Nanobody design against a cupin domain protein

The target is a cupin type-1 domain-containing protein from Bacteroidota: MLEGDPSKEGPFTVRLQMPANYTIPPHTHPTIEHVTVIEGSAYFGMGNTLNRGAAKQLKRGGYAVLPANMAHYAFSKSRAVVQVHGMGPFAITYINPADDPRNKH

The starting nanobody, numbered sequentially along its chain, is: QVQLQESGGGLVQAGGSLRLSCAVSGSMFIFWGMDWYRQAPGKQRELVASLYMDGKTYYADSVKGRFTITRDNAKNTVYLQMNSLKPEDTAVYYCHAQLPGRGSDASDYGYWGQGTQVTVSS

The two are predicted to dock like this:
């Protein structure tokens, strides 16, 4: 945790290590998401359907803003570290509920 | 690099309690979600408890009411409080860091600790 607690109201800053060949399927957040690539490269696309060819590559230092309630997806090819900054509570809603790892129990 | 280190295991008599800890270091934070698994000799690894990003929990039926998963975001540490321990709880306990996505081999995705032995004597 770099700043705050993303499960609670207020500003937060956290990092996600994306393994190689890792995909976050199309999803939304209730609040605006600020993303900075810290290590490696990450790929970000907009929309309800994963389209790897339409994704934008962000390299180290790359920055994107993902508006609240806008569907987007992300993936890695090699290991990457991404910093996420926003206002809590931070939540994920998958466009396809079958993609939600919480539904596999 | 991401490292998960379990501690707090040991030998305890039936009816006793232990608290396991899992400290997570590197560029990974426990807010994405954490699990505890266990593996007894000769058995498959089984999910014991989960704490999800939204704060909701899951417990296996065999431990429900006896085990409690909690977290301390400031210390980047997750805990498993184990009460009313039984000999059948004897296993190596592993913490596992959840991720919001999946890999191409989805069955073993995430980061794992090395495990800590819990032995419950009768």
């Amino acid at each position: 945790m770099l700043e705050g607690d993303p499960s609670k109201e207020g500003p937060f800053t956290v990092r996600l290590q994306m393994p190689a060949n890792y995909t976050i399927p199309p999803h939304t957040h209730p609040t605006i998401e600020h993303v900075t690539v810290i290590e490696g490269s990450a790929y970000f696309g907009m929309g309800n359907t994963l389209n790897r060819g339409a994704a934008k590559q962000l390299k180290r230092g790359g920055y994107a803003v993902l508006p609240a309630n806008m569907a987007h997806y992300a993936f890695s090819k090699s290991r990457a570290v991404v910093q996420v900054h926003g206002m809590g509570p931070f939540a994920i809603t998958y466009i396809n509920p079958a993609d939600d790892p919480r539904n596999k129990h | 690099q991401v490292q998960l280190q379990e501690s707090g295991g040991g030998l305890v008599q039936a009816g006793g309690s232990l608290r396991l800890s899992c400290a997570v270091s590197g560029s990974m934070f426990i807010f994405w979600g954490m699990d505890w698994y266990r593996q007894a000799p000769g058995k498959q690894r089984e999910l014991v408890a989960s704490l999800y990003m939204d704060g909701k929990t899951y417990y296996a039926d065999s431990v429900k009411g006896r085990f409690t998963i909690t977290r301390d975001n400031a210390k980047n540490t997750v805990y498993l409080q184990m009460n009313s321990l039984k000999p059948e709880d004897t296993a190596v306990y592993y913490c596992h860091a959840q991720l919001p996505g999946r890999g191409s081999d989805a069955s073993d995705y995430g980061y794992w600790g090395q495990g800590t032995q819990v032995t419950v004597s009768s």

All structures and binding effects here are computed predictions, not experimental measurements.

In the first round, the variant with Phe31Ile and Tyr111Met is predicted to behave as a weaker binder. In the starting design, the binder's Phe31 in CDR1 rests against the target's Pro6, Val14 and Phe90, while its Tyr111 in CDR3 lies against the target's Gln17. Both swaps remove an aromatic ring, and the variant cannot be placed reliably on the target, so there are no new contacts to interpret. The starting design remains the parent sequence, on which the next swaps are made.

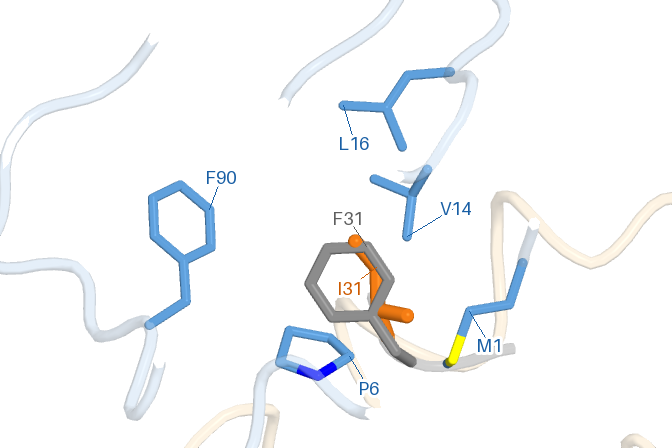
Phe31Ile near the target's Pro6, Val14 and Phe90, with the old side chain gray, the new one orange and target residues blue. Only one of the repeated predictions is pictured each time, with dashes for its possible hydrogen bonds; the text follows the consensus of the predictions, so the two can differ.

Should the binder carry Arg102Tyr and Tyr109Val, both in CDR3, its predicted affinity rises. Binder position 102 keeps its backbone hydrogen bond to the target's Thr23, but trades a salt bridge with Asp99 for packing against Thr23 and Pro25. A flat ring on a proline may be worth more than an exposed ion pair. The binder's Val109 loses the tyrosine's contacts with the target's Pro19 and Tyr22. Neither swap can be credited alone, and both enter the parent sequence.

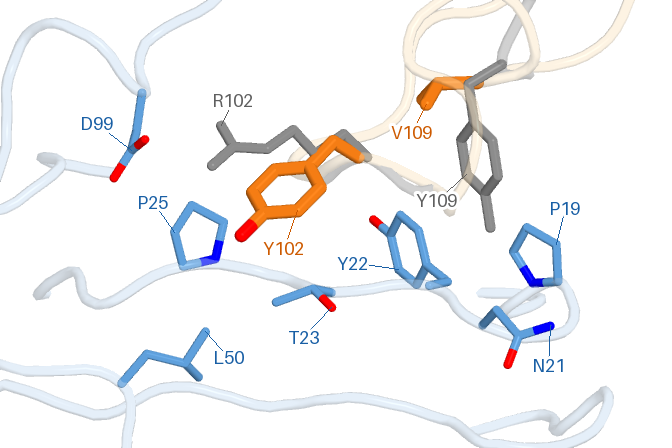
Arg102Tyr and Tyr109Val with the target's Pro19, Tyr22, Thr23, Pro25 and Asp99.

Introduced into the parent sequence, the CDR3 swaps Gln98Leu and Ala106Gly produce a large gain in predicted binding. The binder's Gln98 has no lasting contact, whereas Leu98 reaches the target's Pro101, a nonpolar partner suited to leucine. Binder position 106 makes no stable contact before or after. The binder also shifts on the target, and its Met28 gains a backbone hydrogen bond to the target's Arg15, so the benefit may reflect the whole new fit. Both swaps are carried forward.

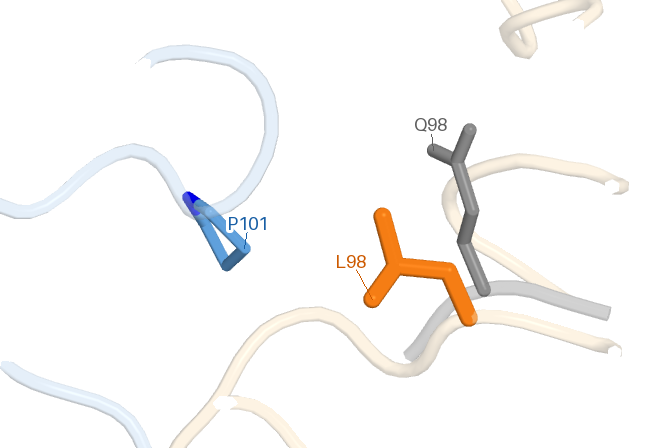
Gln98Leu beside the target's Pro101.

Upon the swaps Trp32Ala and Tyr111Asn, the complex is predicted to form far less readily. The binder's Trp32 in CDR1 lies against the target's Ile92, Tyr94, Asp100, Pro101 and Arg102, and hydrogen bonds to Asp100. Alanine keeps only the Arg102 contact, presumably leaving a gap. The binder's Asn111 loses the tyrosine's packing and hydrogen bonds with the target's Gln17, and the binder moves again. The parent sequence is kept.

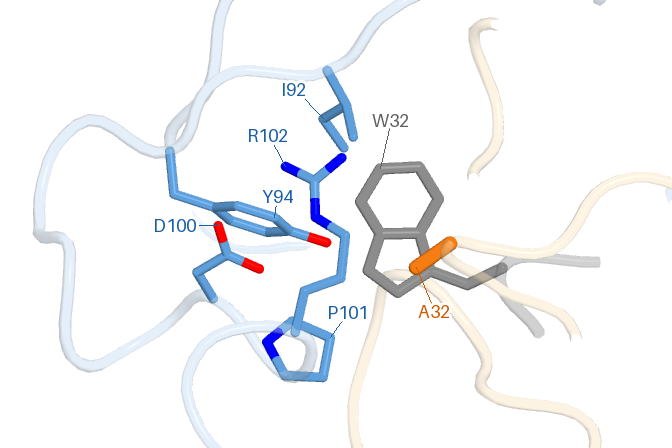
Trp32Ala with the target's Ile92, Tyr94, Asp100, Pro101 and Arg102.

Within the binder's CDR1, Phe31Leu with Gly33Thr decreases predicted affinity. By now the binder's Phe31 has no stable contact, and Leu31 gains one with the target's Phe90. Neither glycine nor threonine at binder position 33 holds on to the target. These local contacts do not explain the loss, although the nearby binder residue Phe29 leaves the target's Arg15 and Gln17, which suggests a disturbed loop. Neither swap is retained.

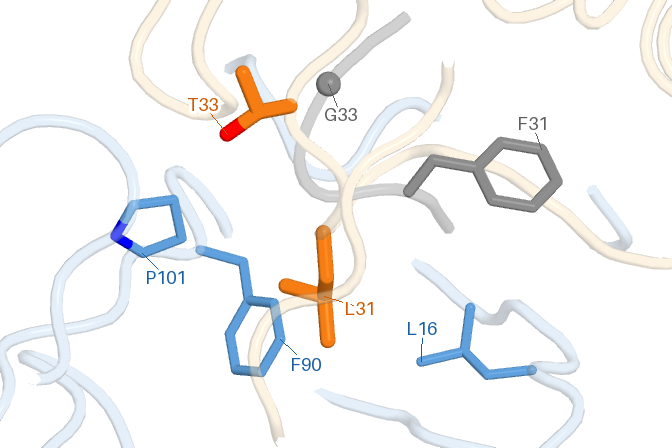
Phe31Leu and Gly33Thr near the target's Leu16, Phe90 and Pro101.

The variant with Leu99Val and Gly101Phe in CDR3 is modelled as a much poorer binder. In the parent sequence, the binder's Leu99 sits against the target's Pro19 and Tyr22, and its Gly101 makes a backbone hydrogen bond to that same tyrosine. The variant has no dependable modelled position. Valine may be too short, or a phenyl ring too bulky where the backbones come close, and both are set aside.

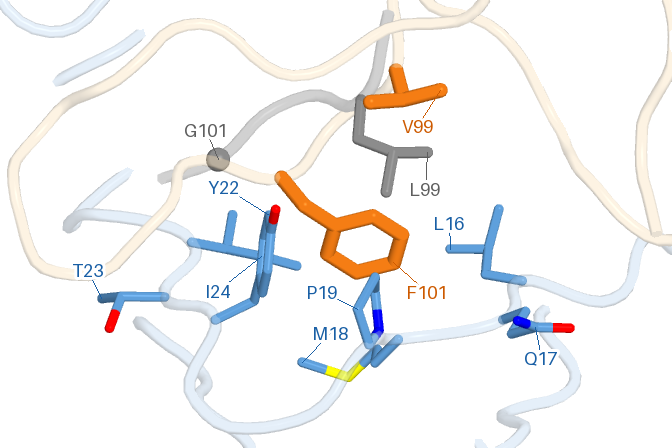
Gly101Phe and Leu99Val near the target's Pro19, Tyr22, Thr23 and Ile24.

Should the binder carry Leu99Phe and Tyr111Trp, its affinity is expected to fall sharply. The binder's Phe99 still meets the target's Pro19 and Tyr22, so the larger side chain finds no new partner. Its Trp111 only grazes the target's Gln17, without the tyrosine's hydrogen bonds, and its Met28 loses the backbone bond to the target's Arg15. This round alone cannot apportion the loss, and the parent sequence stands.

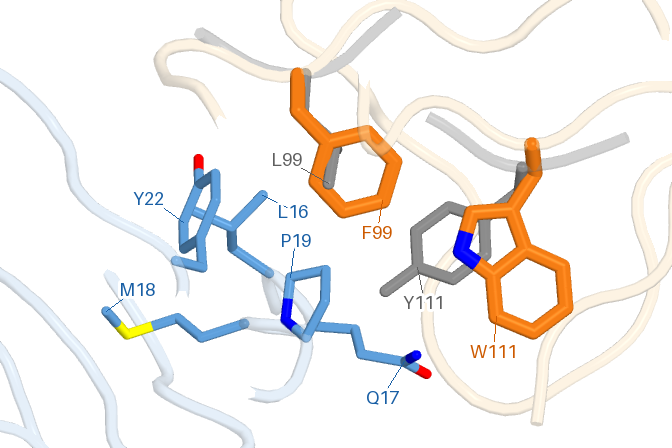
Leu99Phe and Tyr111Trp with the target's Gln17, Pro19 and Tyr22.

Introduced together, Trp32Asn and Tyr102Leu produce a large loss in predicted binding. The binder's Asn32 hydrogen bonds to the target's Tyr94 and touches Arg102, but lacks the tryptophan's broad nonpolar face. The binder's Leu102 keeps the target's Thr23 and Pro25 while losing Asp99, Pro101 and Lys104, which Tyr102 reaches in the parent sequence. As with alanine, a small residue at binder position 32 seems to leave too much surface uncovered. The pair is dropped.

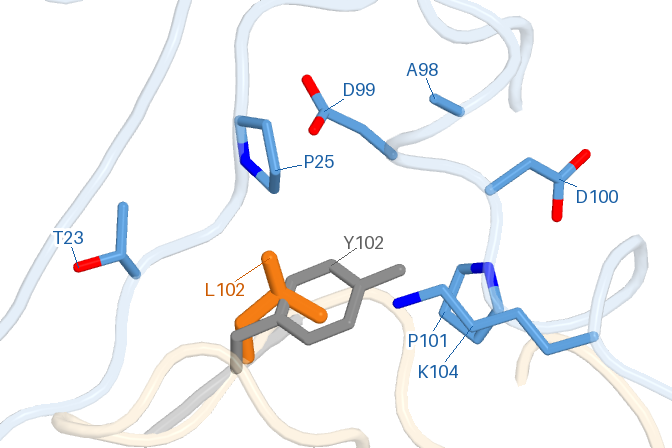
Tyr102Leu with the target's Thr23, Pro25, Asp99, Pro101 and Lys104.

Upon Asp54Tyr and Tyr102Val, the modelled complex forms much less readily. In the binder's CDR2, Tyr54 gives up the aspartate's salt bridge with the target's Arg102 and lies against Phe90 and Ala91 instead. The binder's Val102 retains only the backbone bond to the target's Thr23, probably being too short to reach Pro25. A new salt bridge from the binder's Asp108 to the target's Lys104 does not appear to compensate, and the parent sequence is unchanged.

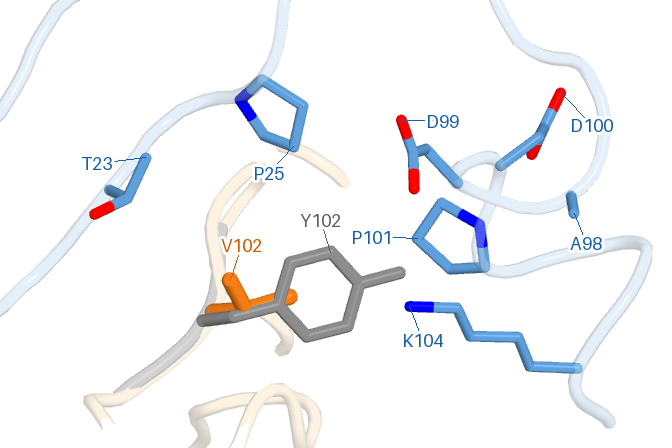
Tyr102Val with the target's Thr23, Pro25, Asp99 and Lys104.

Within the binder, Ser50Lys with Tyr111Ile greatly decreases predicted affinity. In the parent sequence, the binder's Ser50 in CDR2 just brushes the target's His105, and its Tyr111 engages the target's Gln17. Lysine brings length and positive charge near a target stretch rich in basic residues, while isoleucine's side chain cannot hydrogen bond. Either could matter, but the variant's placement is too uncertain to say. Both are discarded.

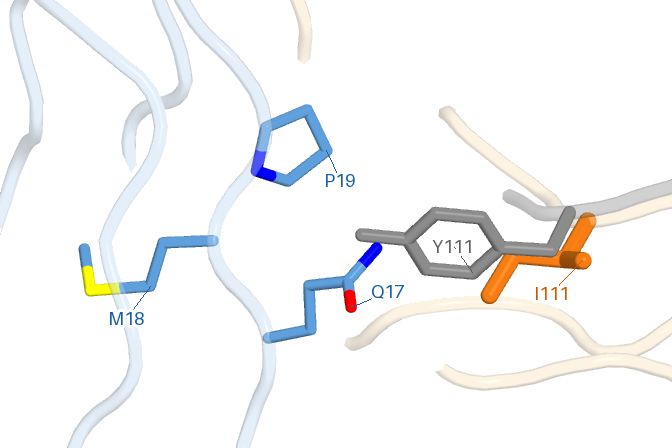
Tyr111Ile near the target's Gln17, Met18 and Pro19.

The variant with Leu98Tyr and Asp108Glu in CDR3 is predicted to behave as a weaker binder. The binder's Tyr98 touches the target's Pro101 just as leucine does, and its Glu108 loses the aspartate's faint contact with the target's Pro101 and Lys104. These small differences hardly explain the result, though the binder's Met28 also loses its backbone bond to the target's Arg15. The parent sequence stays.

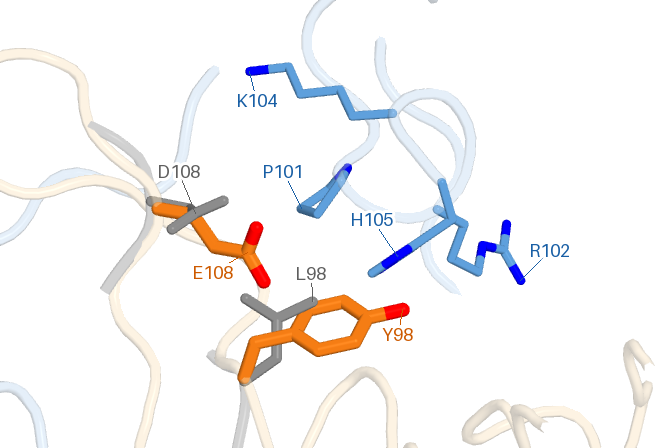
Leu98Tyr and Asp108Glu near the target's Pro101, Arg102 and Lys104.

Should the binder carry Tyr102Leu and Tyr111Trp, its predicted affinity holds about steady. This time the binder's Leu102 reaches the target's Pro25, Pro101 and Lys104 and keeps the Thr23 backbone bond, losing only Asp99. Its Trp111 lies against the target's Gln17 without hydrogen bonding. Both swaps thus seem tolerable, which points to their earlier partners, Trp32Asn and Leu99Phe, as the likelier causes of those losses. With no gain, the parent sequence is kept.

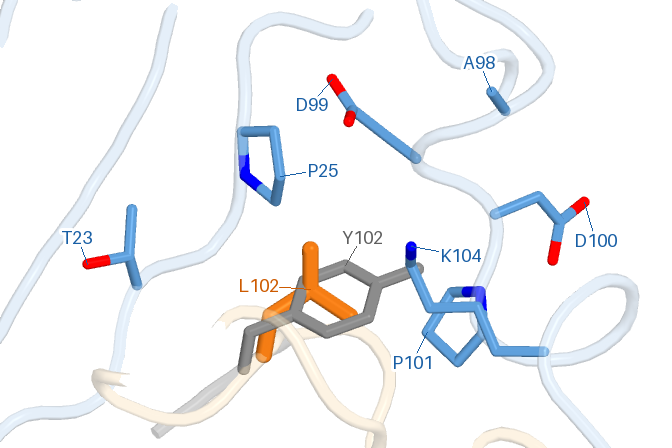
Tyr102Leu with the target's Thr23, Pro25, Pro101 and Lys104.

Introduced into the parent sequence, Tyr52Trp and Val109Trp produce a steep loss in computed binding. Beforehand, the binder's Tyr52 in CDR2 lies along the target's Arg102 and hydrogen bonds to His105, while its Val109 has settled against the target's Tyr22. The variant yields no trustworthy arrangement. Two bulky indole rings may crowd these sites, and one of them also displaces a hydrogen-bonding hydroxyl. Neither is adopted.

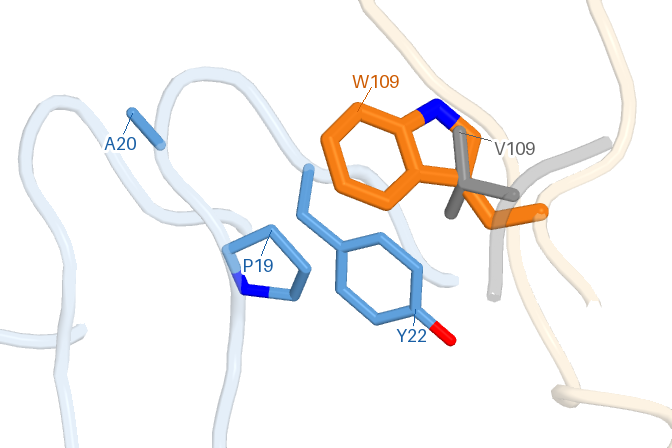
Val109Trp near the target's Pro19, Ala20 and Tyr22.

Upon Trp32Tyr and Gly103Arg, the complex is predicted to form more readily. The binder's Tyr32 preserves the packing against the target's Ile92, Tyr94, Asp100 and Pro101, and hydrogen bonds to Arg102 as well as Asp100. A ring with a polar tip plausibly suits this partly nonpolar, partly charged patch. In CDR3, the binder's Gly103 only skims the target's Asn21, whereas Arg103 hydrogen bonds to the backbone of Ala20. Either may contribute, and both join the parent sequence.

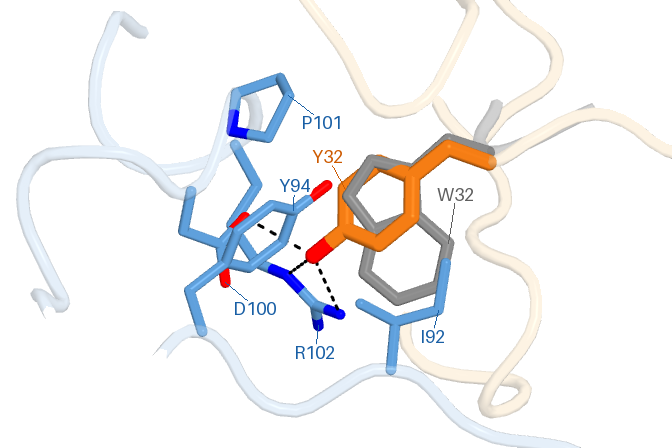
Trp32Tyr with the target's Ile92, Tyr94, Asp100, Pro101 and Arg102.

Within the binder, Ile30Ala with Met53Ile decreases predicted affinity by a wide margin. The binder's Ile30 in CDR1 nestles against the target's Pro6, Val14 and Phe90 and forms a backbone bond with Arg15; alanine keeps only Pro6. In CDR2, the binder's Met53 covers the target's Ala91 and Ile92, but isoleucine meets only Ile92. Lost nonpolar packing is a likely cause, and the swaps are not kept.

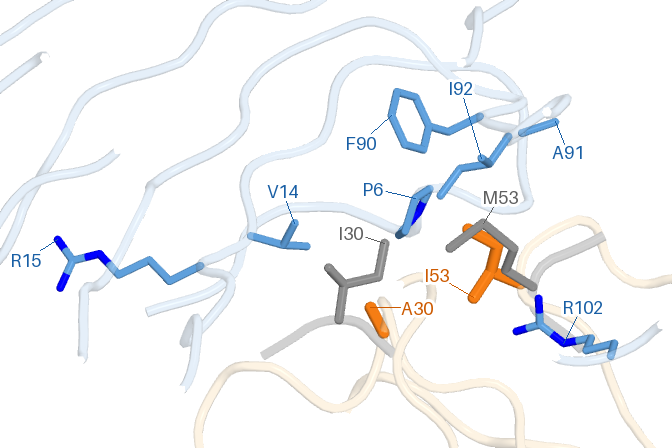
Ile30Ala and Met53Ile with the target's Pro6, Val14, Arg15, Phe90, Ala91 and Ile92.

The variant with Gly33Thr and Ser104Asp is modelled as a far weaker binder. The binder's Thr33 gains a marginal contact with the target's Pro101, and its Asp104 in CDR3 keeps serine's backbone bond to the target's Asn21 while adding some packing there. Nothing local explains the drop. However, the binder's Met28 and Phe29 let go of the target's Arg15, so both variants containing Gly33Thr show a rearranged CDR1. The parent sequence stands.

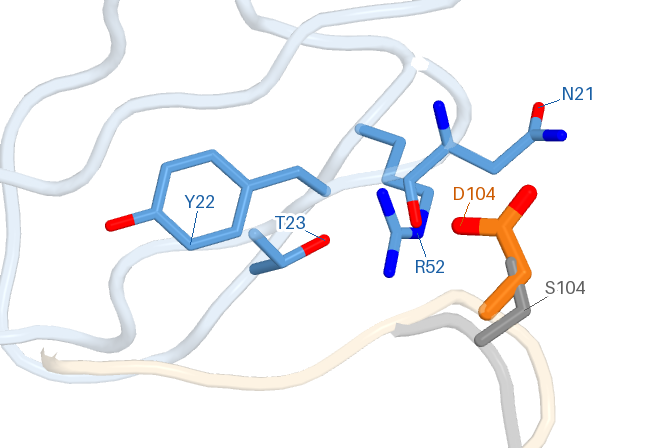
Ser104Asp near the target's Asn21, Tyr22 and Thr23.

Should the binder carry Phe29Arg and Leu99Val, its predicted affinity falls steeply. The binder's Phe29 lies against the target's Arg15 and Gln17, whereas Arg29 contacts Met1 instead, perhaps repelled by the like charge of Arg15. The binder's shorter Val99 keeps the target's Tyr22 but no longer reaches Pro19. Both swaps are left behind.

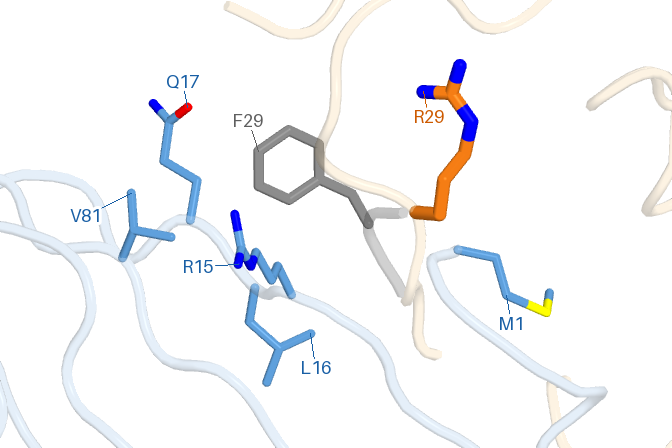
Phe29Arg with the target's Met1, Arg15 and Gln17.

Introduced together, Tyr32Pro and Leu99Pro produce a large predicted loss in binding. The binder's Pro32 touches the target's Ile92 and Arg102 but forfeits the tyrosine's hydrogen bonds and most of its packing. Its Pro99 loses the target's Pro19 and only grazes Tyr22 and Pro101. Proline also restricts the backbone, which may distort both loops. The parent sequence is retained.

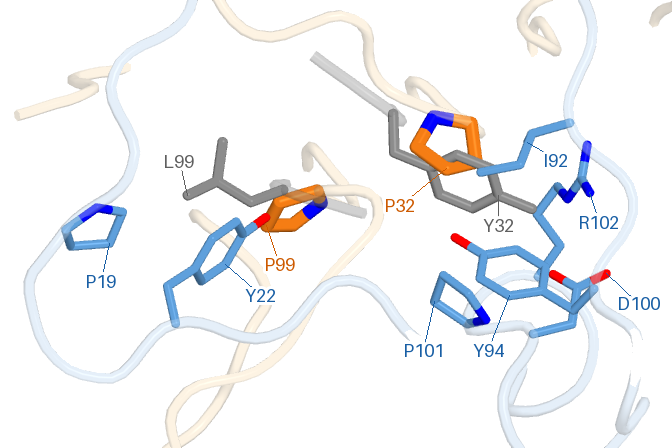
Tyr32Pro and Leu99Pro with the target's Pro19, Tyr22, Ile92, Tyr94, Pro101 and Arg102.

Upon Tyr32Val and Tyr111Met, the complex is expected to form far less readily. The binder's Val32 contacts only the target's Arg102, much as alanine does, and its Met111 loses hold of the target's Gln17. Again the loss accompanies the removal of aromatic rings, and neither swap is carried forward.

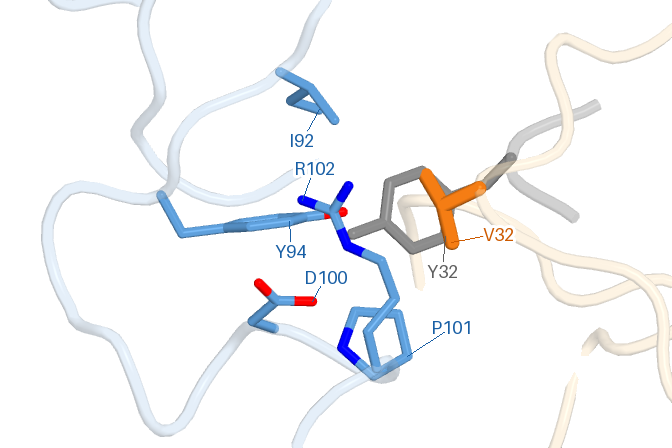
Tyr32Val with the target's Ile92, Tyr94, Asp100, Pro101 and Arg102.

The best design overall is the resulting parent sequence, carrying Trp32Tyr, Gln98Leu, Arg102Tyr, Gly103Arg, Ala106Gly and Tyr109Val. It has a confidently modelled interface and is predicted to bind far better than the starting nanobody.

Its sequence is: QVQLQESGGGLVQAGGSLRLSCAVSGSMFIFYGMDWYRQAPGKQRELVASLYMDGKTYYADSVKGRFTITRDNAKNTVYLQMNSLKPEDTAVYYCHALLPGYRSDGSDVGYWGQGTQVTVSS

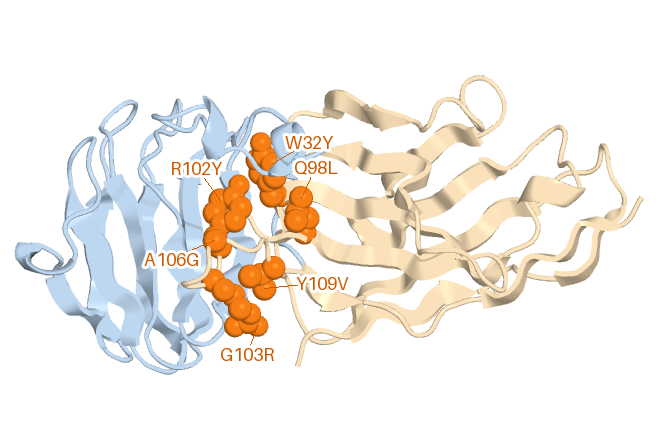
The whole final complex, with the target pale blue, the binder pale orange and side chains that differ from the start as orange spheres.

Since every swap comes with a partner, the preferences at single positions are inferences. In CDR1, the predictions favor a large aromatic residue at binder position 32, with tyrosine covering the target's Ile92, Tyr94 and Pro101 and bonding to Asp100 and Arg102. They also favor the binder's Ile30 against the target's Pro6, Val14 and Phe90, and its Phe29 along Arg15, with the loop's backbone bonds intact. In CDR2, they favor keeping Met53 for nonpolar packing, and Tyr52 and Asp54 beside the target's Arg102.

In CDR3, the predictions favor leucine at binder position 98, against the target's Pro101, and at 99, against Pro19 and Tyr22. Binder residues 101 to 104 hydrogen bond along the target's Ala20 to Thr23, with glycine at 101, tyrosine or possibly leucine at 102 to reach the target's Pro25, and arginine at 103. Binder position 111 appears to need an aromatic ring against the target's Gln17. The predictions disfavor small residues at binder positions 30 and 32, replacing Leu99 or Gly33, added bulk at 52, 101 or 109, and positive charge facing the target's Arg15.